Side-chain substitutions in a minibinder against an SCP2 domain-containing protein

Target, an SCP2 domain-containing protein: MNIIELTKKAVELANRDEKLKEKIKNTVVTIVMLCKNGEDQAFTFSVDKGEMSFSEKKLENPDFQFEISKKDYFNLMTGKAFGMVLMATGKMKITKGTWVEINKIATPLGIIPKLGKQIASKEQVYEG

Starting minibinder, 76 residues: EKEKFSFKSVLRIMDALDEELEDDKDEEGKRIKEVFKEARKEFKEFLKKNKGKKYSKEELFEHYFEIVRKKLKALE

This is the structural model for those sequences.
């Protein structure tokens, strides 16, 4: 499967996880991941009180926006890189939102890559 | 109206982010978790030594990430 299909599956699994839904039951947030790689590509993650959604369209006024290379996004979503390491080394940057508010998205930012790693351990995933 | 700055709020955010690392069970994940634990300890010592000095939250996160980068480099 490609990385977009992986991302969609990870969001579907997250929505089936009752423990996760309880942790984010009061969370309302929008997150854009801007993947910079020659021609920019954007993904939007939304959390609405325990329900996560994914869109391949760039939301114009998200609560948070991150910039990351397409390669680093692939590594993040397949478990080959850790989000906090990418942020510490400048490979993933906040370009909208603040560090003060980052804990609003800590759970979504943590669980989606973990689920992606689980899928990638069972299925072939490619960068395209 | 500006919100009041607190070192405790910065540490609380770091705890929340580190907690999302705790479910990683492979050896690399455990080593990264230890890096962040050790960086947290060193960051707390920095705060203690600099009690009474004023920092923005951005300055504190950048200092924390500098500690993390140094410890990550030591793993190579």
């Amino acid at each position: 499967m490609n990385i977009i299909e992986l991302t969609k599956k990870a969001v579907e699994l997250a929505n089936r996880d009752e423990k996760l839904k309880e942790k984010i039951k009061n969370t309302v947030v929008t997150i854009v991941m801007l993947c910079k790689n020659g021609e920019d590509q954007a993904f939007t993650f939304s959390v609405d009180k325990g329900e996560m959604s994914f869109s391949e369209k760039k939301l114009e006024n998200p609560d948070f926006q991150f910039e990351i290379s397409k390669k680093d996004y692939f590594n993040l979503m397949t478990g080959k890189a850790f989000g906090m390491v990418l942020m510490a080394t400048g490979k993933m940057k906040i370009t909208k939102g603040t560090w003060v508010e980052i804990n609003k998205i800590a759970t979504p930012l943590g669980i989606i890559p973990k689920l992606g790693k689980q899928i990638a351990s069972k299925e072939q995933v490619y960068e395209g | 109206e500006k919100e009041k700055f607190s070192f405790k709020s910065v540490l609380r955010i770091m705890d929340a982010l580190d907690e999302e690392l705790e479910d990683d069970k492979d050896e690399e994940g455990k080593r990264i978790k230890e890096v962040f634990k050790e960086a947290r300890k060193e960051f707390k010592e920095f705060l203690k030594k600099n009690k009474g000095k004023k920092y923005s939250k951005e300055e504190l996160f950048e200092h924390y990430f500098e500690i993390v980068r140094k410890k990550l480099k030591a793993l190579e």

The site had a largely nonpolar middle, including target Phe82, Met84, Val85, Met87, Ala88, Trp99 and Val100. Alongside ran a target helix bearing Ile102, Asn103, Ala106 and Gly110, while target Lys23, Lys114 and Lys117 supplied positive charge. The binder laid its first helix along that target helix, and its second and third helices covered the nonpolar patch. All structures and binding effects here were computed, so none should be taken as an experimental result.

Step 1 combined E20Y, L21D and K57V. Once these were made, the predicted interaction was strengthened over the start. Binder Glu20 had formed a salt bridge with target Lys23 and a hydrogen bond with Thr107. Tyr20 gave up both and lay against target Ala106, Leu109 and Gly110, where the missing side chain of glycine plausibly left room for a ring. Binder Asp21 only grazed the target, and Val57 kept the contact with target Val100. The credit could not be divided, and all three went into the running best.

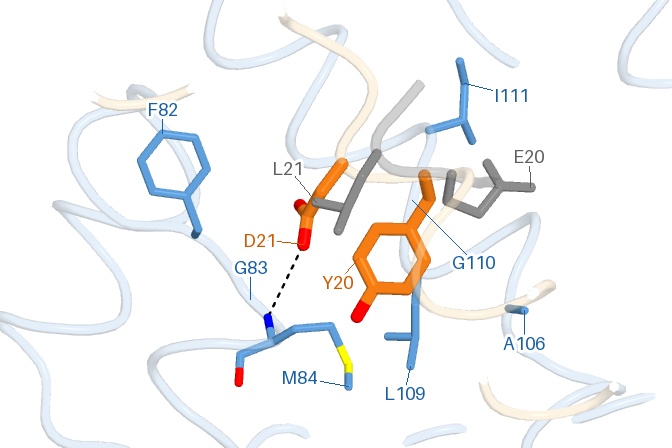
E20Y and L21D near target Phe82, Ala106, Leu109 and Gly110, with old side chains gray, new ones orange and target residues blue. Each close-up shows one of several predicted models, with close polar atoms joined by dashes; the text goes by what most predictions agree on, which may be fewer bonds.

Step 2 was I13F, in the first helix, and under it modelled binding was better. In the running best, Ile13 had rested only on target Val100. Phe13 reached target Met84, Met87, Trp99, Ile102, Ala106 and Leu109 and made a backbone hydrogen bond to Asn103. The ring probably filled a hydrophobic hollow that isoleucine could not span. It was kept.

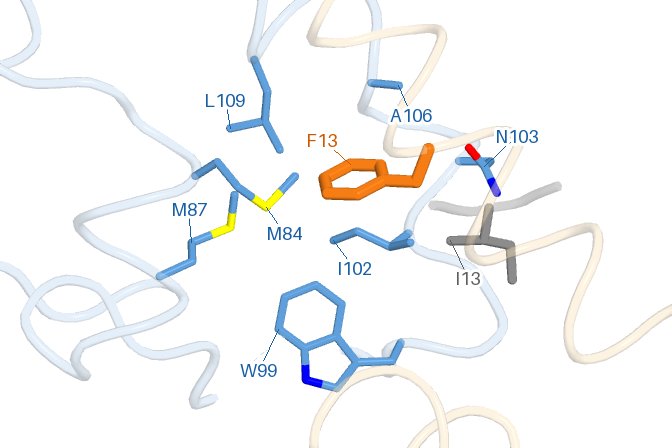
I13F among target Met84, Met87, Trp99, Ile102, Ala106 and Leu109.

Step 3, F36V in the second helix, amounted to a large predicted setback. Phe36 had covered target Phe82, Met84 and Val85, whereas valine scarcely reached Val85. Being hydrophobic was apparently not enough without the reach of the ring, and Phe36 stayed.

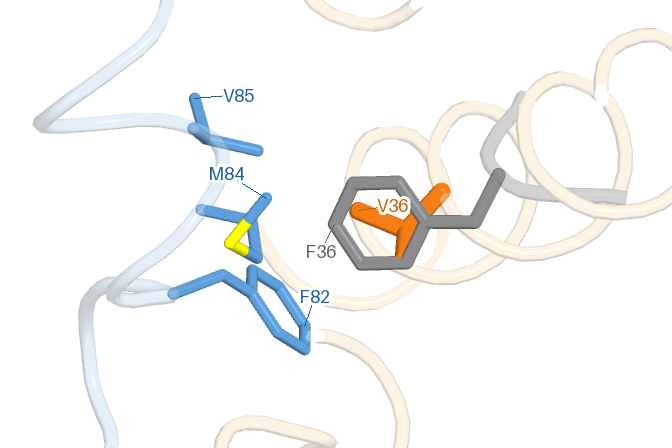
F36V beside target Phe82, Met84 and Val85.

In step 4, computed engagement of the target by the R12H variant persisted almost unchanged. Arg12 had leaned on target Asn103, which histidine only brushed, so that contact seemed to contribute little. Like any neutral change, it was not carried forward.

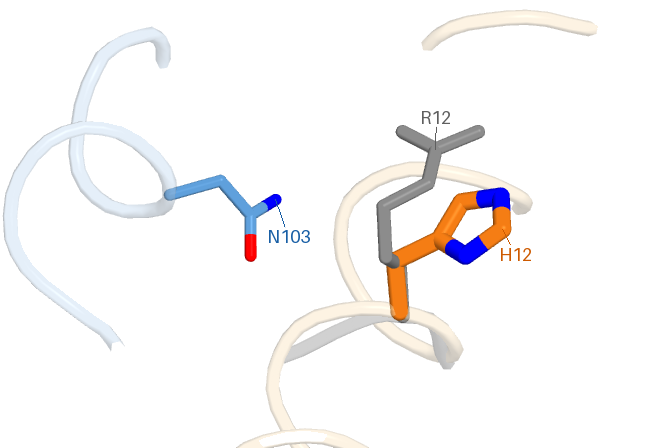
R12H next to target Asn103.

When step 5 introduced E19Q, the prediction was roughly steady binding. The salt bridge to target Lys23 became a hydrogen bond, suggesting that a neutral amide served this lysine about as well as a carboxylate. Glu19 remained.

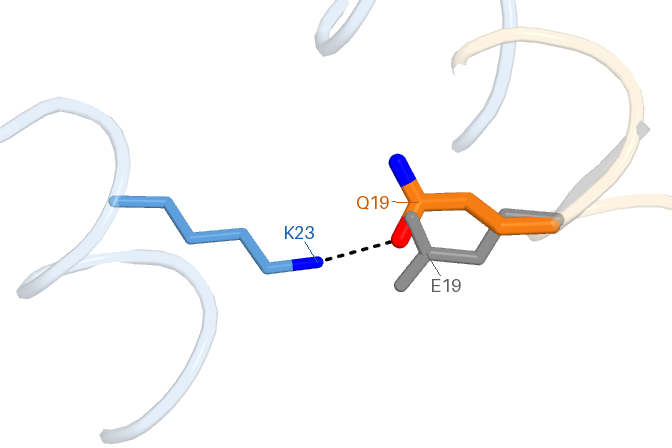
E19Q facing target Lys23.

Once S9I was made in step 6, the modelled interaction was stronger. Ser9 had hydrogen bonded to target Asn103 through both side chain and backbone. Ile9 kept the backbone bond and added contact with target Val100, so a nonpolar neighbour may have been worth more than the hydroxyl's bond. Ile9 joined the running best.

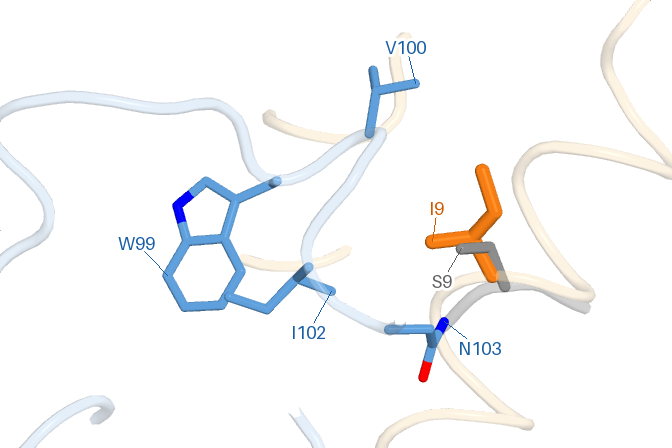
S9I near target Trp99, Val100, Ile102 and Asn103.

Step 7 restored a starting loop residue with D21L, under which predicted binding was worse. Both side chains lay against target Phe82, but with leucine, binder Lys33 and Phe36 lost their hold on that ring, and binder Leu17 shifted from target Leu109 to Met84. Aspartate may have favored a loop shape that positioned its neighbours, and it was retained.

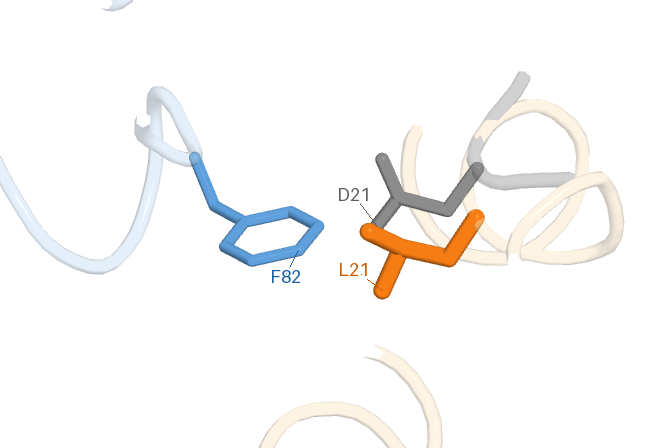
D21L against target Phe82.

Step 8 brought A16T, E38D, E62D and V68I together, and the sum was a predicted improvement. Thr16 settled onto target Ala106, which alanine had only skimmed. Ile68 kept valine's contact with target Ala88 and extended to Met84, where binder Met14 also arrived as binder Tyr64 withdrew. Binder positions 38 and 62 had no lasting target contact before or after. Snugger filling at 16 and 68 was a reasonable explanation, though neither was isolated. All four were carried forward.

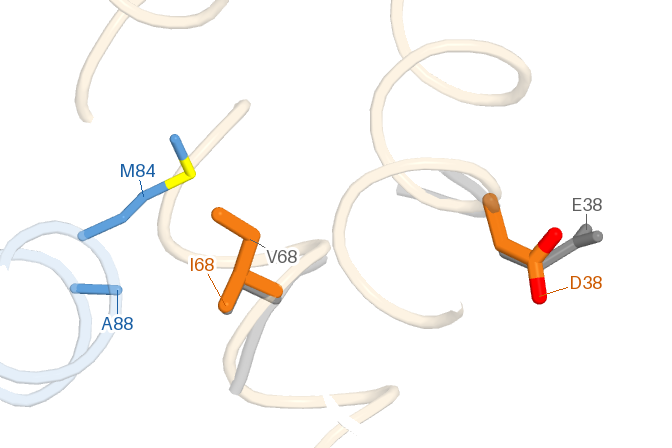
V68I and E38D, with target Met84 and Ala88.

In step 9, engagement by the Y20F variant held about level in the model. By then Tyr20 lay across target Thr107, Gly110, Ile111 and Lys114 and hydrogen bonded to Lys23. Phenylalanine lost that bond but covered the same surface, so the hydroxyl looked dispensable. The running best kept tyrosine.

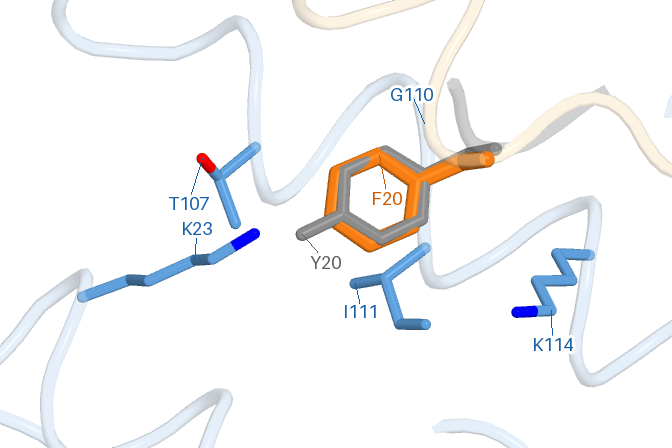
Y20F with target Lys23, Thr107, Gly110, Ile111 and Lys114.

Introducing R12D, L17F and E58K in step 10 left expected binding about steady. Phe17 added target Met84 and Met87 to leucine's contact with Leu109, but binder Phe13 lost Leu109, as though the rings competed for space. Asp12 hardly met target Asn103, and Lys58 touched target Trp99 as glutamate had. Gains and losses may have cancelled, and none of the three was adopted.

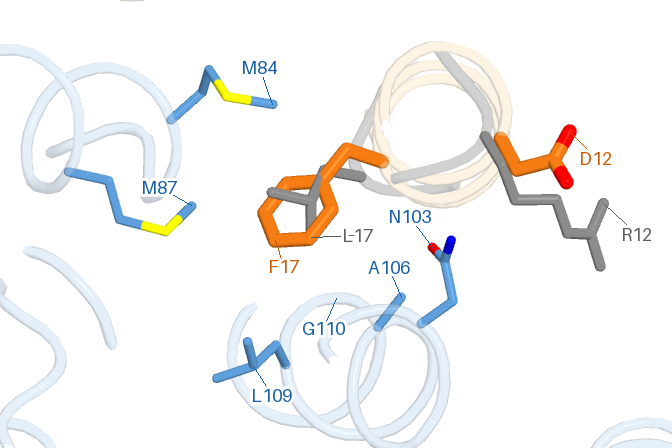
L17F and R12D near target Met84, Met87, Asn103 and Leu109.

Once D24Q was made in step 11, the predicted interaction was essentially preserved. This loop residue exchanged its salt bridge with target Lys117 for a hydrogen bond and gained contact with target Phe82. As at binder position 19, the charge seemed optional. Asp24 stayed.

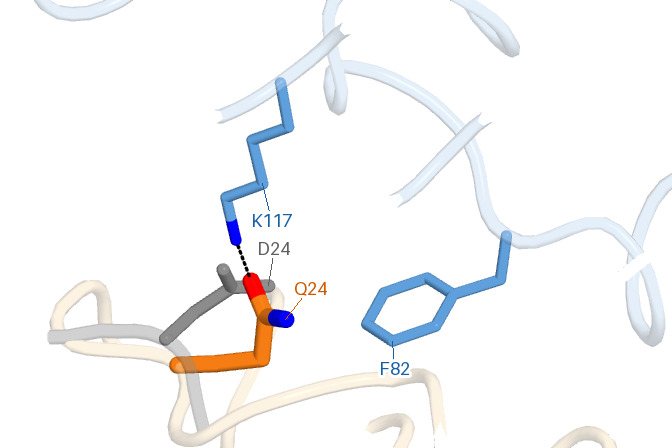
D24Q with target Phe82 and Lys117.

Under R69W, step 12, computed binding was largely unaffected. Arg69, in the third helix, had hydrogen bonded to the backbone of target Ala88 and lain against Ala88 and Thr89. Tryptophan touched only Thr89. The contacts did not explain why the loss was tolerated, and arginine was kept.

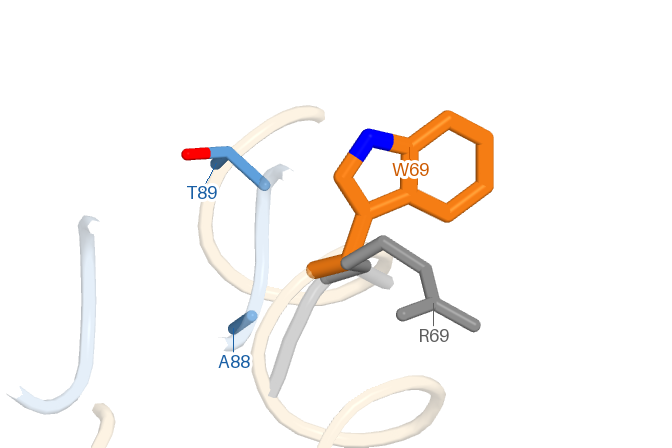
R69W beside target Ala88 and Thr89.

Step 13, E22D, came out as a neutral change in the prediction. Glu22 had rested on target Lys114 and hydrogen bonded to Gln118, while the shorter aspartate held neither. Such polar contacts compete with water and may have earned little here. The running best was unchanged.

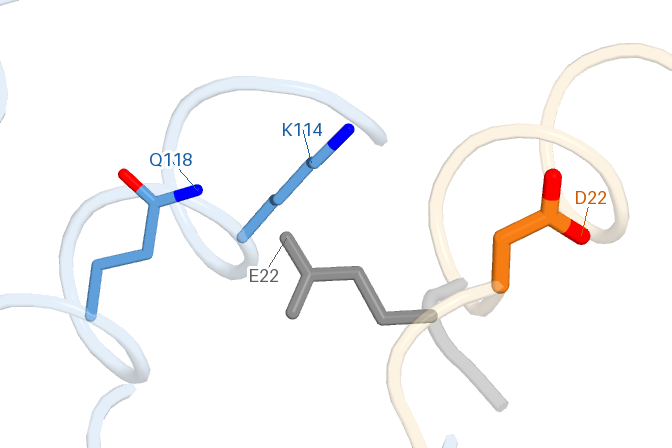
E22D near target Lys114 and Gln118.

In step 14, modelled engagement by the I68F variant waned. The ring added target Val85 to isoleucine's contacts with Met84 and Ala88, but binder Phe36 lost Val85 and binder Arg69 lost target Thr89. The extra bulk probably displaced well-seated neighbours, and Ile68 was retained.

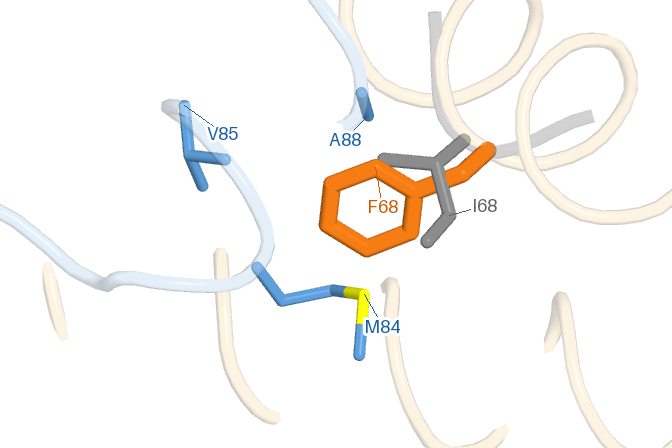
I68F against target Met84, Val85 and Ala88.

When step 15 introduced F13G, far looser binding was predicted. The backbone hydrogen bond to target Asn103 survived, but the ring's contacts with target Met87, Trp99, Ile102, Ala106 and Leu109 vanished. Glycine presumably left the hollow empty, and its flexibility may also have weakened the helix. Phe13 stayed.

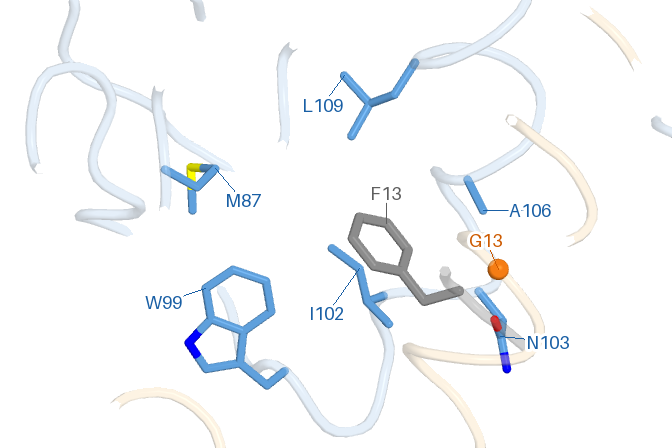
F13G among target Met87, Trp99, Ile102, Asn103, Ala106 and Leu109.

Once L17M, Y20D and L72V were made in step 16, the computed interaction was undermined. Met17 kept target Leu109 and added Met84 and Gly110, and Val72 still met target Val85. Asp20, however, abandoned the surface that tyrosine had covered and merely grazed target Lys114. The lost ring was the likeliest cause, though not an isolated one, and the set was dropped.

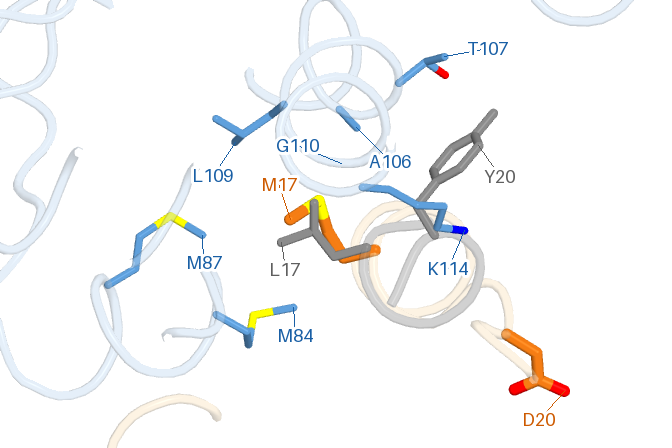
L17M and Y20D with target Met84, Thr107, Leu109, Gly110 and Lys114.

Step 17 combined M14A, Y20F and I67L, under which predicted binding was much the same. Ala14 nearly lost methionine's contact with target Met84, but binder Tyr64 picked that residue up, perhaps compensating. Phe20 again kept the ring's contacts, and binder position 67 had no stable target contact either way. None was carried forward.

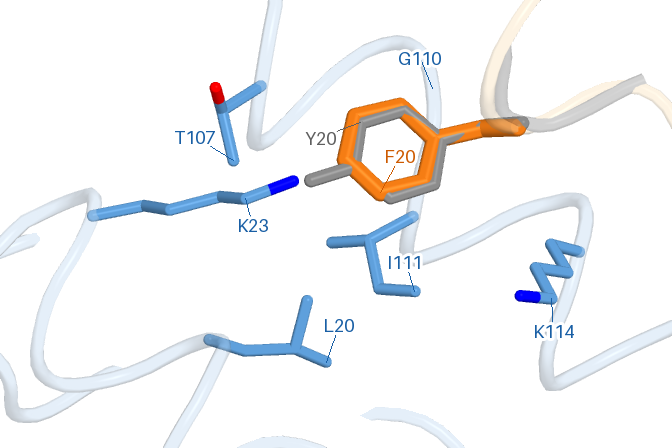
Y20F near target Leu20, Lys23, Thr107, Gly110, Ile111 and Lys114.

Step 18 grouped Y20D, I32V, F36Y and E58D, and the verdict was a predicted setback. Asp20 made no lasting contact. Val32 stayed on target Phe82, but binder Tyr36, Asp21 and Lys33 all came away from it, and Asp58 only skimmed target Trp99. Uncovering either the target helix or Phe82 could have been responsible, and the substitutions were discarded.

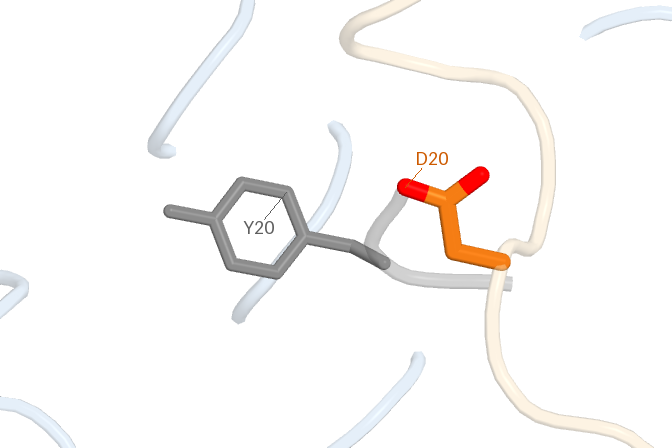
Y20D with the old binder laid onto the new pose, and no target residue close enough to be drawn.

The best design overall came from step 8 and carried S9I, I13F, A16T, E20Y, L21D, E38D, K57V, E62D and V68I. It was predicted to bind far better than the start, with a confidently modelled interface.

Final sequence: EKEKFSFKIVLRFMDTLDEYDEDDKDEEGKRIKEVFKDARKEFKEFLKKNKGKKYSVEELFDHYFEIIRKKLKALE

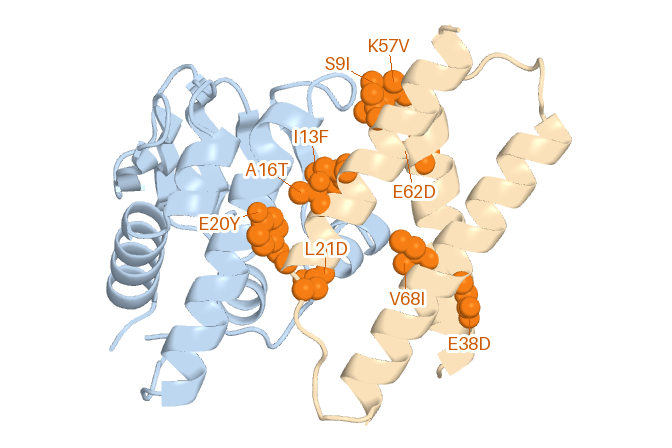
The final complex, with the target pale blue, the binder pale orange and side chains that differ from the start as orange spheres.

Above all, the predictions favored large aromatic side chains at two binder positions: Phe13 in the hollow lined by target Met87, Trp99, Ile102, Ala106 and Leu109, and Phe36 over target Phe82, Met84 and Val85. They also appeared to favor a ring at binder position 20, tyrosine or phenylalanine, across target Gly110, although that ring was only ever added or removed alongside other substitutions. In support, the binder did better with isoleucine than serine at 9 and with aspartate than leucine at 21, while a medium aliphatic side chain suited 68. Binder Phe61 and Phe65 covered target Trp99 but were never varied.

Polar contacts from binder positions 19, 22, 24 and 69 could each be altered at little predicted cost. What the predictions argued against was shrinking Phe13 or Phe36, crowding position 68 with a ring, returning leucine to 21 and, less certainly, putting aspartate at 20.